# Side-chain replacements in a nanobody against a DUF2622 protein

The target is a bacterial DUF2622 domain-containing protein.

Target sequence: MASFTIRVVLHDADWEEYAELHQYMEEKGFSRTITSKSGVTYALPDAEYNFAGDEKLEDVLILAKAAAAKTKRRHSILVTESKGRTWSNLSPQV

Starting nanobody, numbered sequentially along the chain: QVQLQESGGGLVQPGGSLRLSCAASGFTSSTGYMSWVRQAPGEGREWVSSIYLRDGDTFYAKSVKGRFTIARDNVKNTLYLLMDSLKSDDTAVYYCAKRPWENGGFISSWGQGTQVTVSS

Backbone model:
């Protein structure tokens, strides 16, 4: 099992299209949160997503593209297979 | 609490076909997605295919696209993987999984798997 970090940029889009993106991404298993080893869950920065699974890098991209395409906006996507993540000043979720 | 039992594996010649089944019980949610994952000897797990319950979308790993078909019978709560044009590289233990949404995206494998062997 691997962890991935995904960033999606919608072009010529506003707040409403990003709200739709978040819903479509969640439906494909992309979370806007990350959970620490101590069990605390944090909100990721805007337009960043977390995914864990046995998919290969290119397959995670295909899933993210399918979600972004539902916004009907041009989009740019970066997928990174992560060996680890660390952060500063992310907001805890309850 | 979700229980998954795979079946339908066997020995087949290259170019042959098999249908795998995954009987599911203990579902508490009609949302999320189900997946097939395989593991060849000495290798890590490889994602094969997923079906998304809300919209019915299906996705396939590049190595199987065009040869495998994932399907679900909602009445019987059964997941299928139809495998055509099998190759020796498809030899593996095949697992089905229900992937949770609410607590992250972690995959859990719940069965012992079913062996598929493609040998000439």
């Amino acid at each position: 099992m691997a962890s991935f970090t995904i960033r999606v940029v919608l072009h010529d889009a506003d707040w409403e299209e990003y709200a739709e993106l978040h819903q479509y991404m969640e439906e494909k298993g992309f979370s806007r949160t990350i959970t620490s080893k101590s069990g605390v869950t944090y909100a990721l920065p805007d337009a960043e997503y977390n995914f864990a699974g046995d998919e290969k890098l290119e397959d995670v991209l295909i899933l993210a593209k399918a979600a972004a395409a539902k916004t009907k906006r041009r989009h740019s996507i970066l997928v990174t297979e992560s060996k680890g993540r660390t952060w500063s000043n992310l907001s805890p979720q309850v | 609490q979700v229980q998954l039992q795979e079946s339908g594996g066997g020995l087949v010649q290259p170019g042959g076909s098999l249908r795998l089944s995954c009987a599911a019980s203990g579902f508490t949610s009609s949302t999320g997605y189900m997946s097939w994952v395989r593991q060849a000897p000495g290798e890590g797990r490889e994602w094969v295919s997923s079906i998304y319950l809300r919209d019915g979308d299906t996705f396939y790993a590049k190595s199987v696209k065009g040869r495998f078909t994932i399907a679900r019978d909602n009445v019987k709560n059964t997941l299928y993987l139809l495998m055509d044009s099998l190759k020796s590289d498809d030899t593996a233990v095949y697992y089905c999984a229900k992937r949770p949404w609410e607590n992250g995206g972690f995959i859990s494998s719940w069965g012992q798997g079913t062996q598929v062997t493609v040998s000439s």

All structures and binding effects here are model predictions, so experiments could show otherwise.

## Candidate 1: R99->K

Binder R99, in CDR3, forms a salt bridge with target E55 and a hydrogen bond to the backbone of target A52. Replacing it with lysine is expected to hurt binding, so the starting design remains the reference, the best so far. The variant cannot be placed reliably on the target. Lysine keeps the charge but may be less able to reach both partners at once.

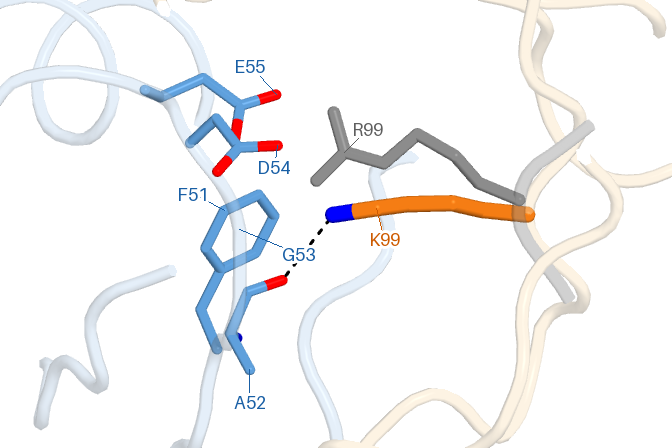
R99->K near target A52 and E55, with the old side chain gray, the new one orange and target residues blue. These views use one predicted model apiece and draw its polar contacts as dashes; a bond that most other predictions lack is treated as absent in the text.

## Candidate 2: D57->S, F59->Y, I107->L

In CDR2, binder D57 pairs with target K28 and K70, while F59 rests against target K28, L63 and A66. In CDR3, I107 grazes target M1 and D54. Predicted affinity is lower with these replacements, and they are dropped. The new binding geometry is uncertain. Removing a charge or adding a hydroxyl beside a nonpolar patch could each be responsible.

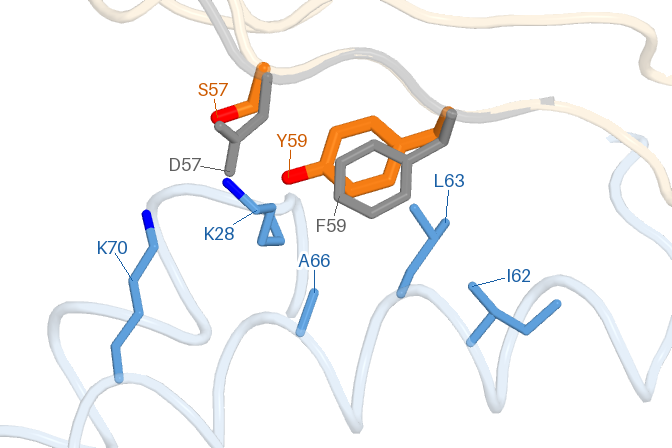
F59->Y and D57->S, overlaid on the reference pose, near target K28, L63 and K70.

## Candidate 3: R99->K, P100->W, G105->R

Of these CDR3 residues, R99 engages target A52 and E55, P100 has no consistent partner, and G105 brushes target G29 and A52. The combination is expected to help binding greatly and becomes the reference.

K99 only grazes the target, and neither W100 nor R105 holds a steady contact. However, binder W101 gains packing against target S31, and binder F106 against target G29, which suggests a reshaped loop. Since R99->K alone is unfavorable, the gain probably depends on one or both of its companions.

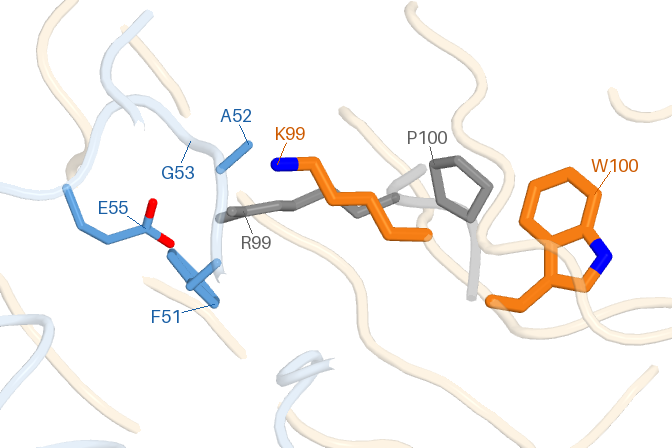
R99->K and P100->W with target F51, A52, G53 and E55.

## Candidate 4: K99->M

Binder K99 makes only glancing contact with target A52 and G53. With methionine, predicted affinity is much lower, so lysine stays. No dependable pose emerges. The two side chains are similar in size, which suggests that positive charge matters near the target's acidic D54 and E55, even without a salt bridge.

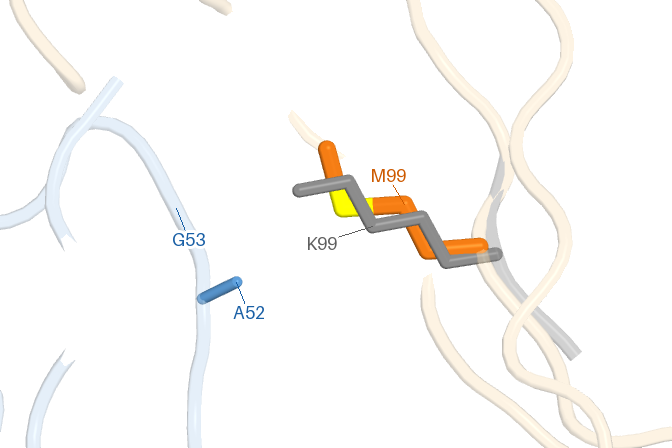
K99->M, overlaid on the reference pose, beside target A52 and G53.

## Candidate 5: Y33->N, R54->G, K99->R

Binder Y33, in CDR1, lightly touches target K28, G29 and F51. R54, in CDR2, pairs with target E27, and K99 skims target A52 and G53. Predicted affinity is higher, and all three replacements enter the reference.

R99 regains its salt bridge to target E55, while N33 and G54 have no steady partners. Binder W101 adds packing against target G29 and F30, and binder Y52 loses it against target E27. The restored bridge and reduced bulk may both contribute.

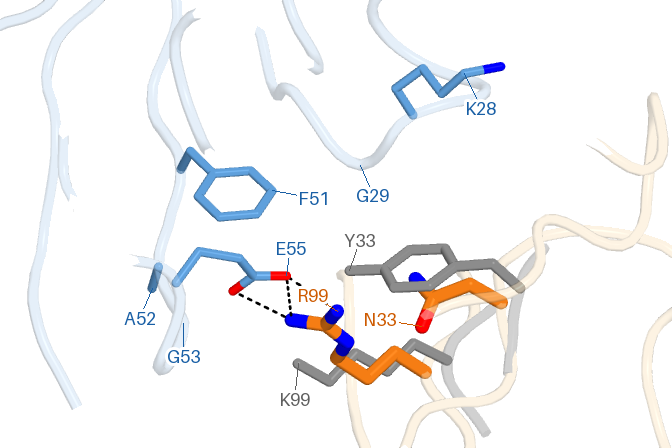
K99->R and Y33->N with target K28, G29, F51 and E55.

## Candidate 6: N33->W, R99->G, W101->L

Binder N33 has no regular contact, and R99 pairs with target E55. W101 covers target E26, G29, F30 and S31 and hydrogen-bonds to the E26 backbone. This set is expected to hurt binding severely and is discarded. Its pose is unresolved, so lost charge at 99 and crowding at 33 are only possible causes.

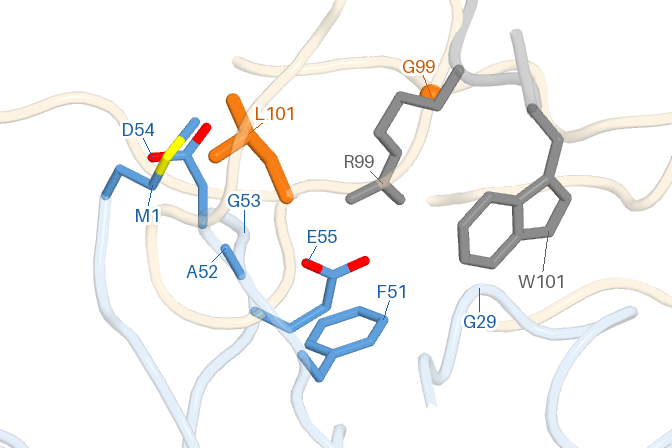
W101->L and R99->G, overlaid on the reference pose, near target G29, A52 and E55.

## Candidate 7: N33->R, Y52->F, W101->L

Binder Y52, in CDR2, lies against target K28 and L63 and hydrogen-bonds to the K28 backbone. N33 lacks a partner, and W101 covers target E26 and G29 to S31. Predicted affinity is essentially unchanged, and the reference stands.

R33 reaches target F51, the A52 backbone and E55, while binder R99 switches from target E55 to D54. F52 keeps the packing without the hydrogen bond, and L101 touches target S31. Gains and losses may cancel.

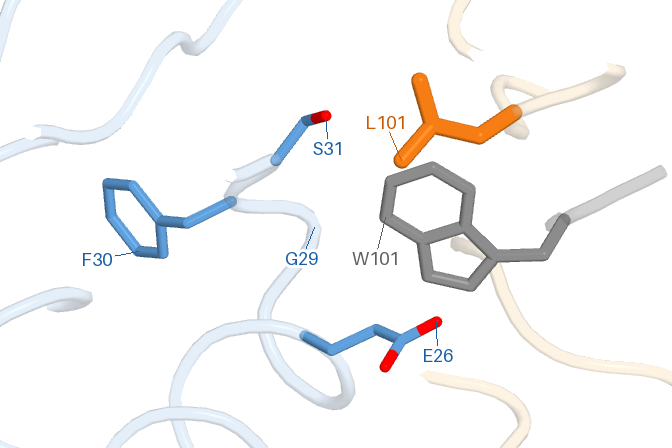
W101->L with target E26, G29, F30 and S31.

## Candidate 8: N33->Y

Binder N33, which makes no lasting contact, returns to the starting tyrosine. Predicted affinity is far lower, so asparagine is kept. There is no reliable pose to explain why, though a large ring may obstruct the present fit. The result suggests that Y33->N contributes to the gain in candidate 5.

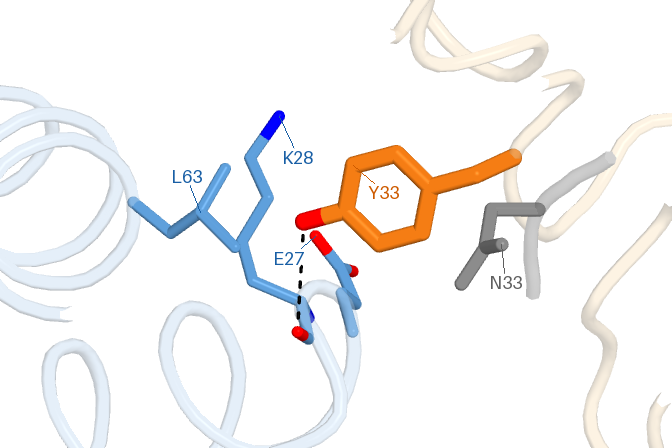
N33->Y with target E27, K28 and L63.

## Candidate 9: W101->L

Binder W101 lies across target E26, G29, F30 and S31, with a hydrogen bond to the E26 backbone. On its own, leucine is expected to help binding, and this candidate becomes the reference.

L101 loses that bond but still packs against target E26, G29 and S31. The backbone of binder G104 gains hydrogen bonds to target S31 and T33, although binder Y52 loses its bond to target K28. A smaller side chain may let CDR3 settle closer. In candidate 7, the other two replacements apparently offset this benefit.

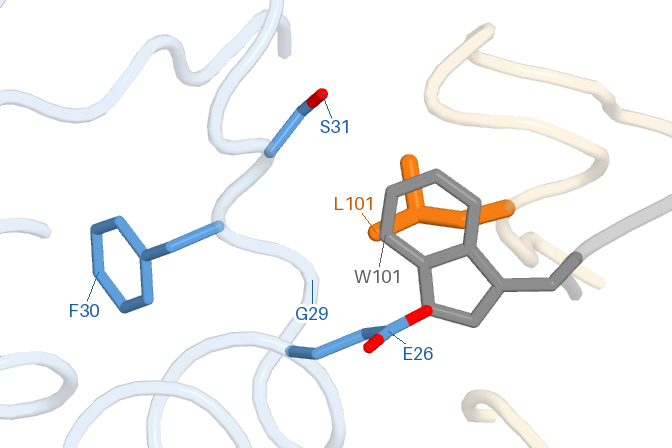
W101->L beside target E26, G29, F30 and S31.

## Candidate 10: L101->I

Binder L101 sits against target E26, G29 and S31. Its isomer isoleucine is expected neither to help nor to hurt, so leucine remains. I101 trades target E26 for F30, suggesting that this spot accepts either branching pattern.

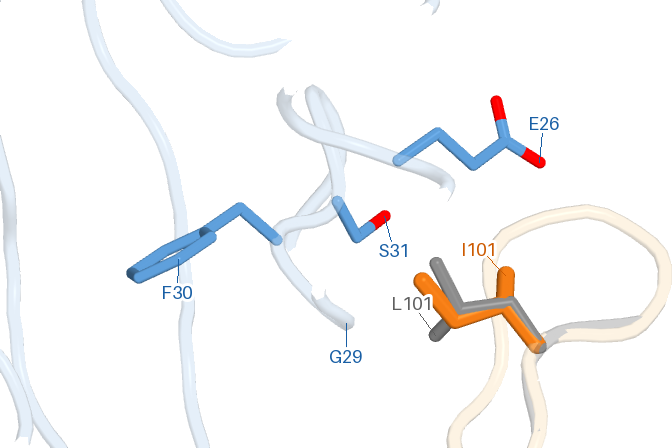
L101->I with target E26, G29, F30 and S31.

## Candidate 11: N103->D

Binder N103, in CDR3, just reaches target T41 and Q93. Aspartate leaves predicted affinity about level and is not adopted. D103 brushes the same residues and target T33, so it is probably too peripheral for its charge to matter.

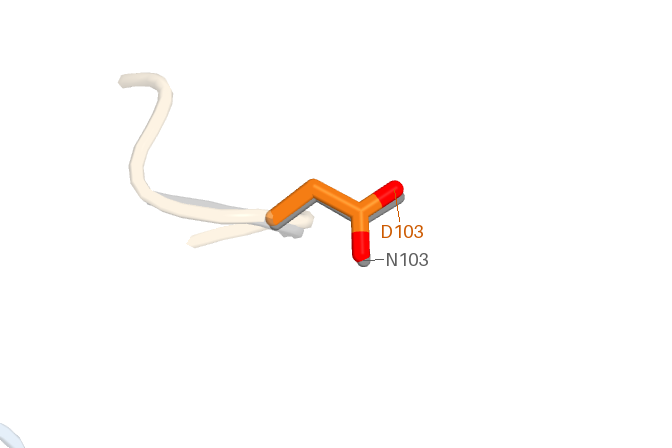
N103->D, with no target residue near enough to draw.

## Candidate 12: D57->M

Binder D57 both packs against target K28 and forms a salt bridge with it. Methionine gives lower predicted affinity, and aspartate stays. M57 finds nonpolar partners in target I62, L63 and A66, but the bridge is gone, as is the one between binder framework R45 and target D54. The added packing seems not to repay these losses.

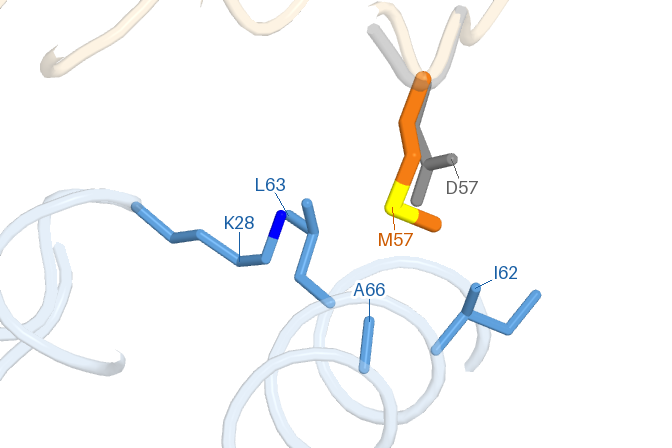
D57->M, with the reference binder overlaid on the new pose, near target K28, I62, L63 and A66.

## Candidate 13: Y52->P, L101->H, G104->E

Binder Y52 contacts target K28 and L63, L101 contacts target E26, G29 and S31, and the G104 backbone bonds to target S31 and T33. Together the replacements are expected to hurt binding greatly, leaving the reference in place. No trustworthy pose results. Introducing proline and removing glycine both restrict the backbone, which could distort the loops.

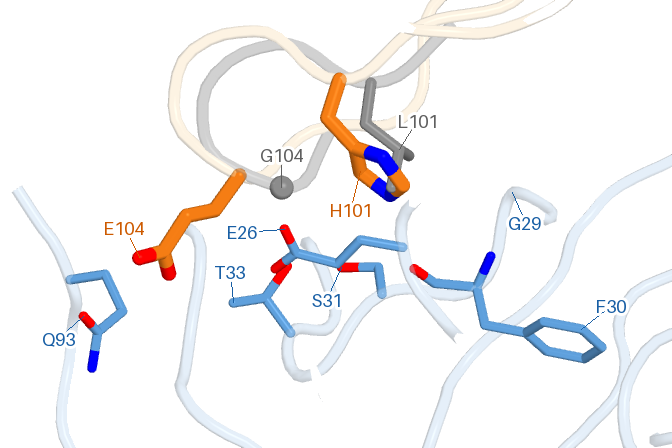
L101->H and G104->E with target E26, G29, S31 and T33.

## Candidate 14: Y52->R, F59->V, L101->P

Between them, binder Y52 and F59 cover target K28, I62, L63 and A66, while L101 meets target E26, G29 and S31. Predicted affinity is much lower, and the set is rejected. Its placement is uncertain, but losing both rings plausibly uncovers the nonpolar patch, and proline may bend CDR3.

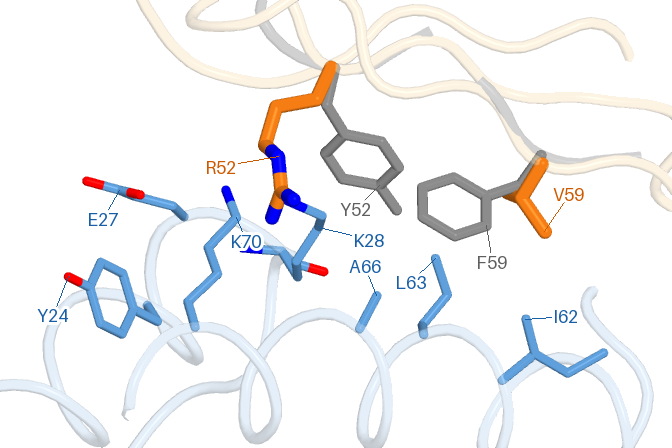
Y52->R and F59->V, overlaid on the reference pose, near target K28, I62, L63 and A66.

## Candidate 15: Y52->H, D55->E, D57->L

In CDR2, Y52 rests on target K28 and L63, D55 pairs with target K28 and K70, and D57 with target K28. This candidate has far lower predicted affinity and is set aside.

E55 of the binder keeps both salt bridges, and H52 touches target F51 and L63 and hydrogen-bonds to target E55. L57 moves onto target L63, and binder R45 loses target D54. The resemblance to candidate 12 suggests that lost charge at 57 is part of the cost.

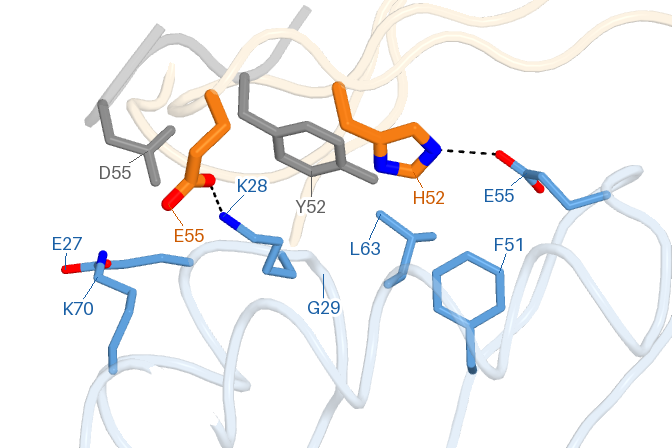
Y52->H and D55->E with target K28, F51, E55, L63 and K70.

## Candidate 16: Y52->F, D55->T, R105->P

Binder Y52 touches target K28 and L63, and D55 bridges to target K28 and K70. In the current reference, R105 hydrogen-bonds to target T41 and the G39 backbone. These replacements are expected to hurt binding sharply, and none is kept.

F52 retains its packing, but T55 loses the salt bridges and P105 the hydrogen bonds. Binder G104 also loses its bond to target T33. Missing polar contacts in either loop could explain the drop.

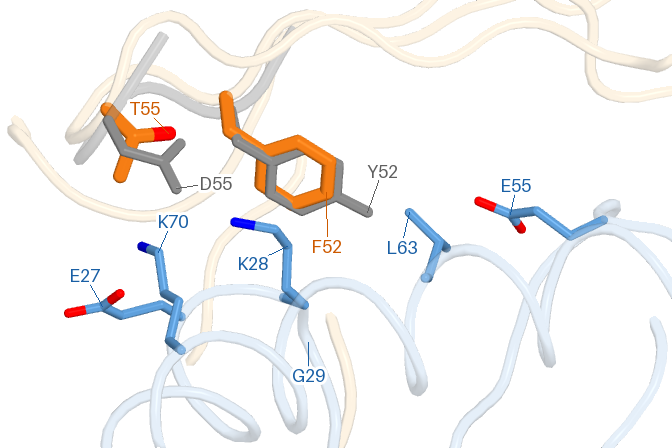
Y52->F and D55->T with target E27, K28, L63 and K70.

## Candidate 17: Y52->F, T58->I, R99->G

Binder Y52 leans on target K28 and L63, T58 in CDR2 has no stable partner, and R99 pairs with target E55. Predicted affinity is much lower, so the reference holds.

F52 still packs, but I58 and G99 make no steady contact, and binder F106 loses target S31 and N50. Removing arginine is the likeliest cause, consistent with candidate 4, although it is not isolated here.

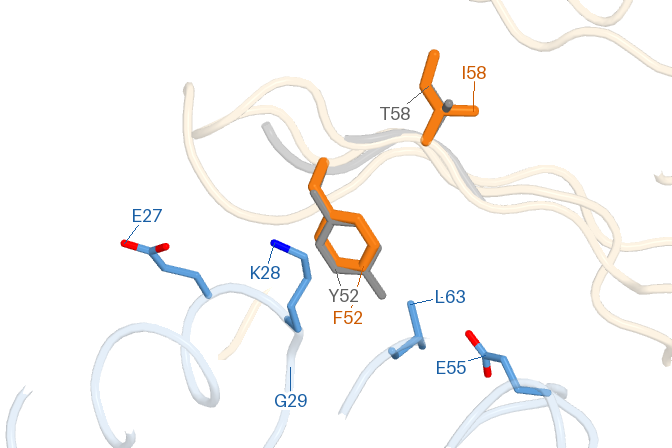
Y52->F and T58->I with target E27, K28, E55 and L63.

## Candidate 18: S50->K, Y52->E, L101->Y

Binder S50, in CDR2, grazes target E55. Y52 lies on target K28 and L63, and L101 on target E26, G29 and S31. The trio is expected to hurt binding heavily and is not carried forward. With no convincing pose, the cause stays open: new charges may be buried, or tyrosine may crowd CDR3.

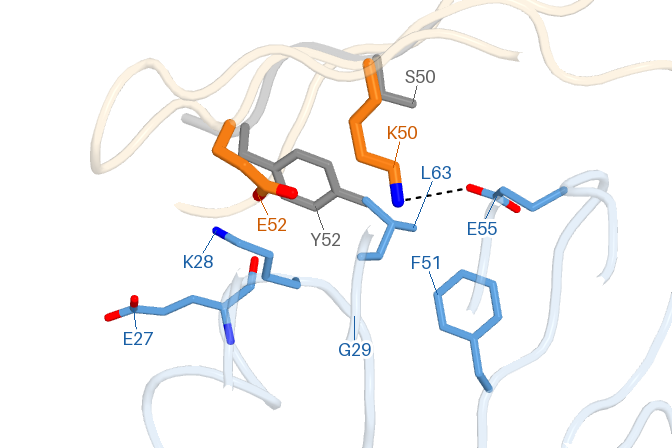
Y52->E and S50->K with target K28, F51, E55 and L63.

## The best design overall

Candidate 9 ranks best, with a confidently modelled interface and far higher predicted affinity than the start. It carries Y33->N, R54->G, P100->W, W101->L and G105->R.

Its sequence: QVQLQESGGGLVQPGGSLRLSCAASGFTSSTGNMSWVRQAPGEGREWVSSIYLGDGDTFYAKSVKGRFTIARDNVKNTLYLLMDSLKSDDTAVYYCAKRWLENGRFISSWGQGTQVTVSS

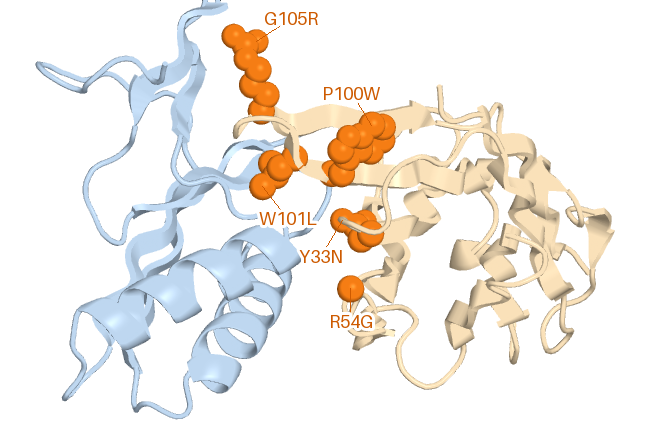
The whole final complex, with the target pale blue, the binder pale orange and side chains that differ from the start as orange spheres.

## What this target wants from a binder

The predictions favor complementary charges in two places: acidic binder residues at 55 and 57 facing target K28 and K70, and a positive residue at 99, preferably arginine, facing target E55. Binder Y52 and F59 lay aromatic rings over target K28 and the helix around L63, though neither is varied alone. Framework V37, R45 and W47 meet the target around D54, and binder F106 covers target S31 and N50 to A52. These four are never varied.

In CDR3, the predictions favor leucine or isoleucine at 101, alongside G104 and R105, which hydrogen-bond to target S31, T33, G39 and T41. Binder position 103 accepts asparagine or aspartate, and 33 does better with asparagine than tyrosine despite making no steady contact.

They argue against an uncharged residue at 99, a hydrophobic one at 57 and a large ring at 33. Proline at 52, 101 or 105 and charged residues at 52 also look unfavorable, but that evidence comes only from combined replacements.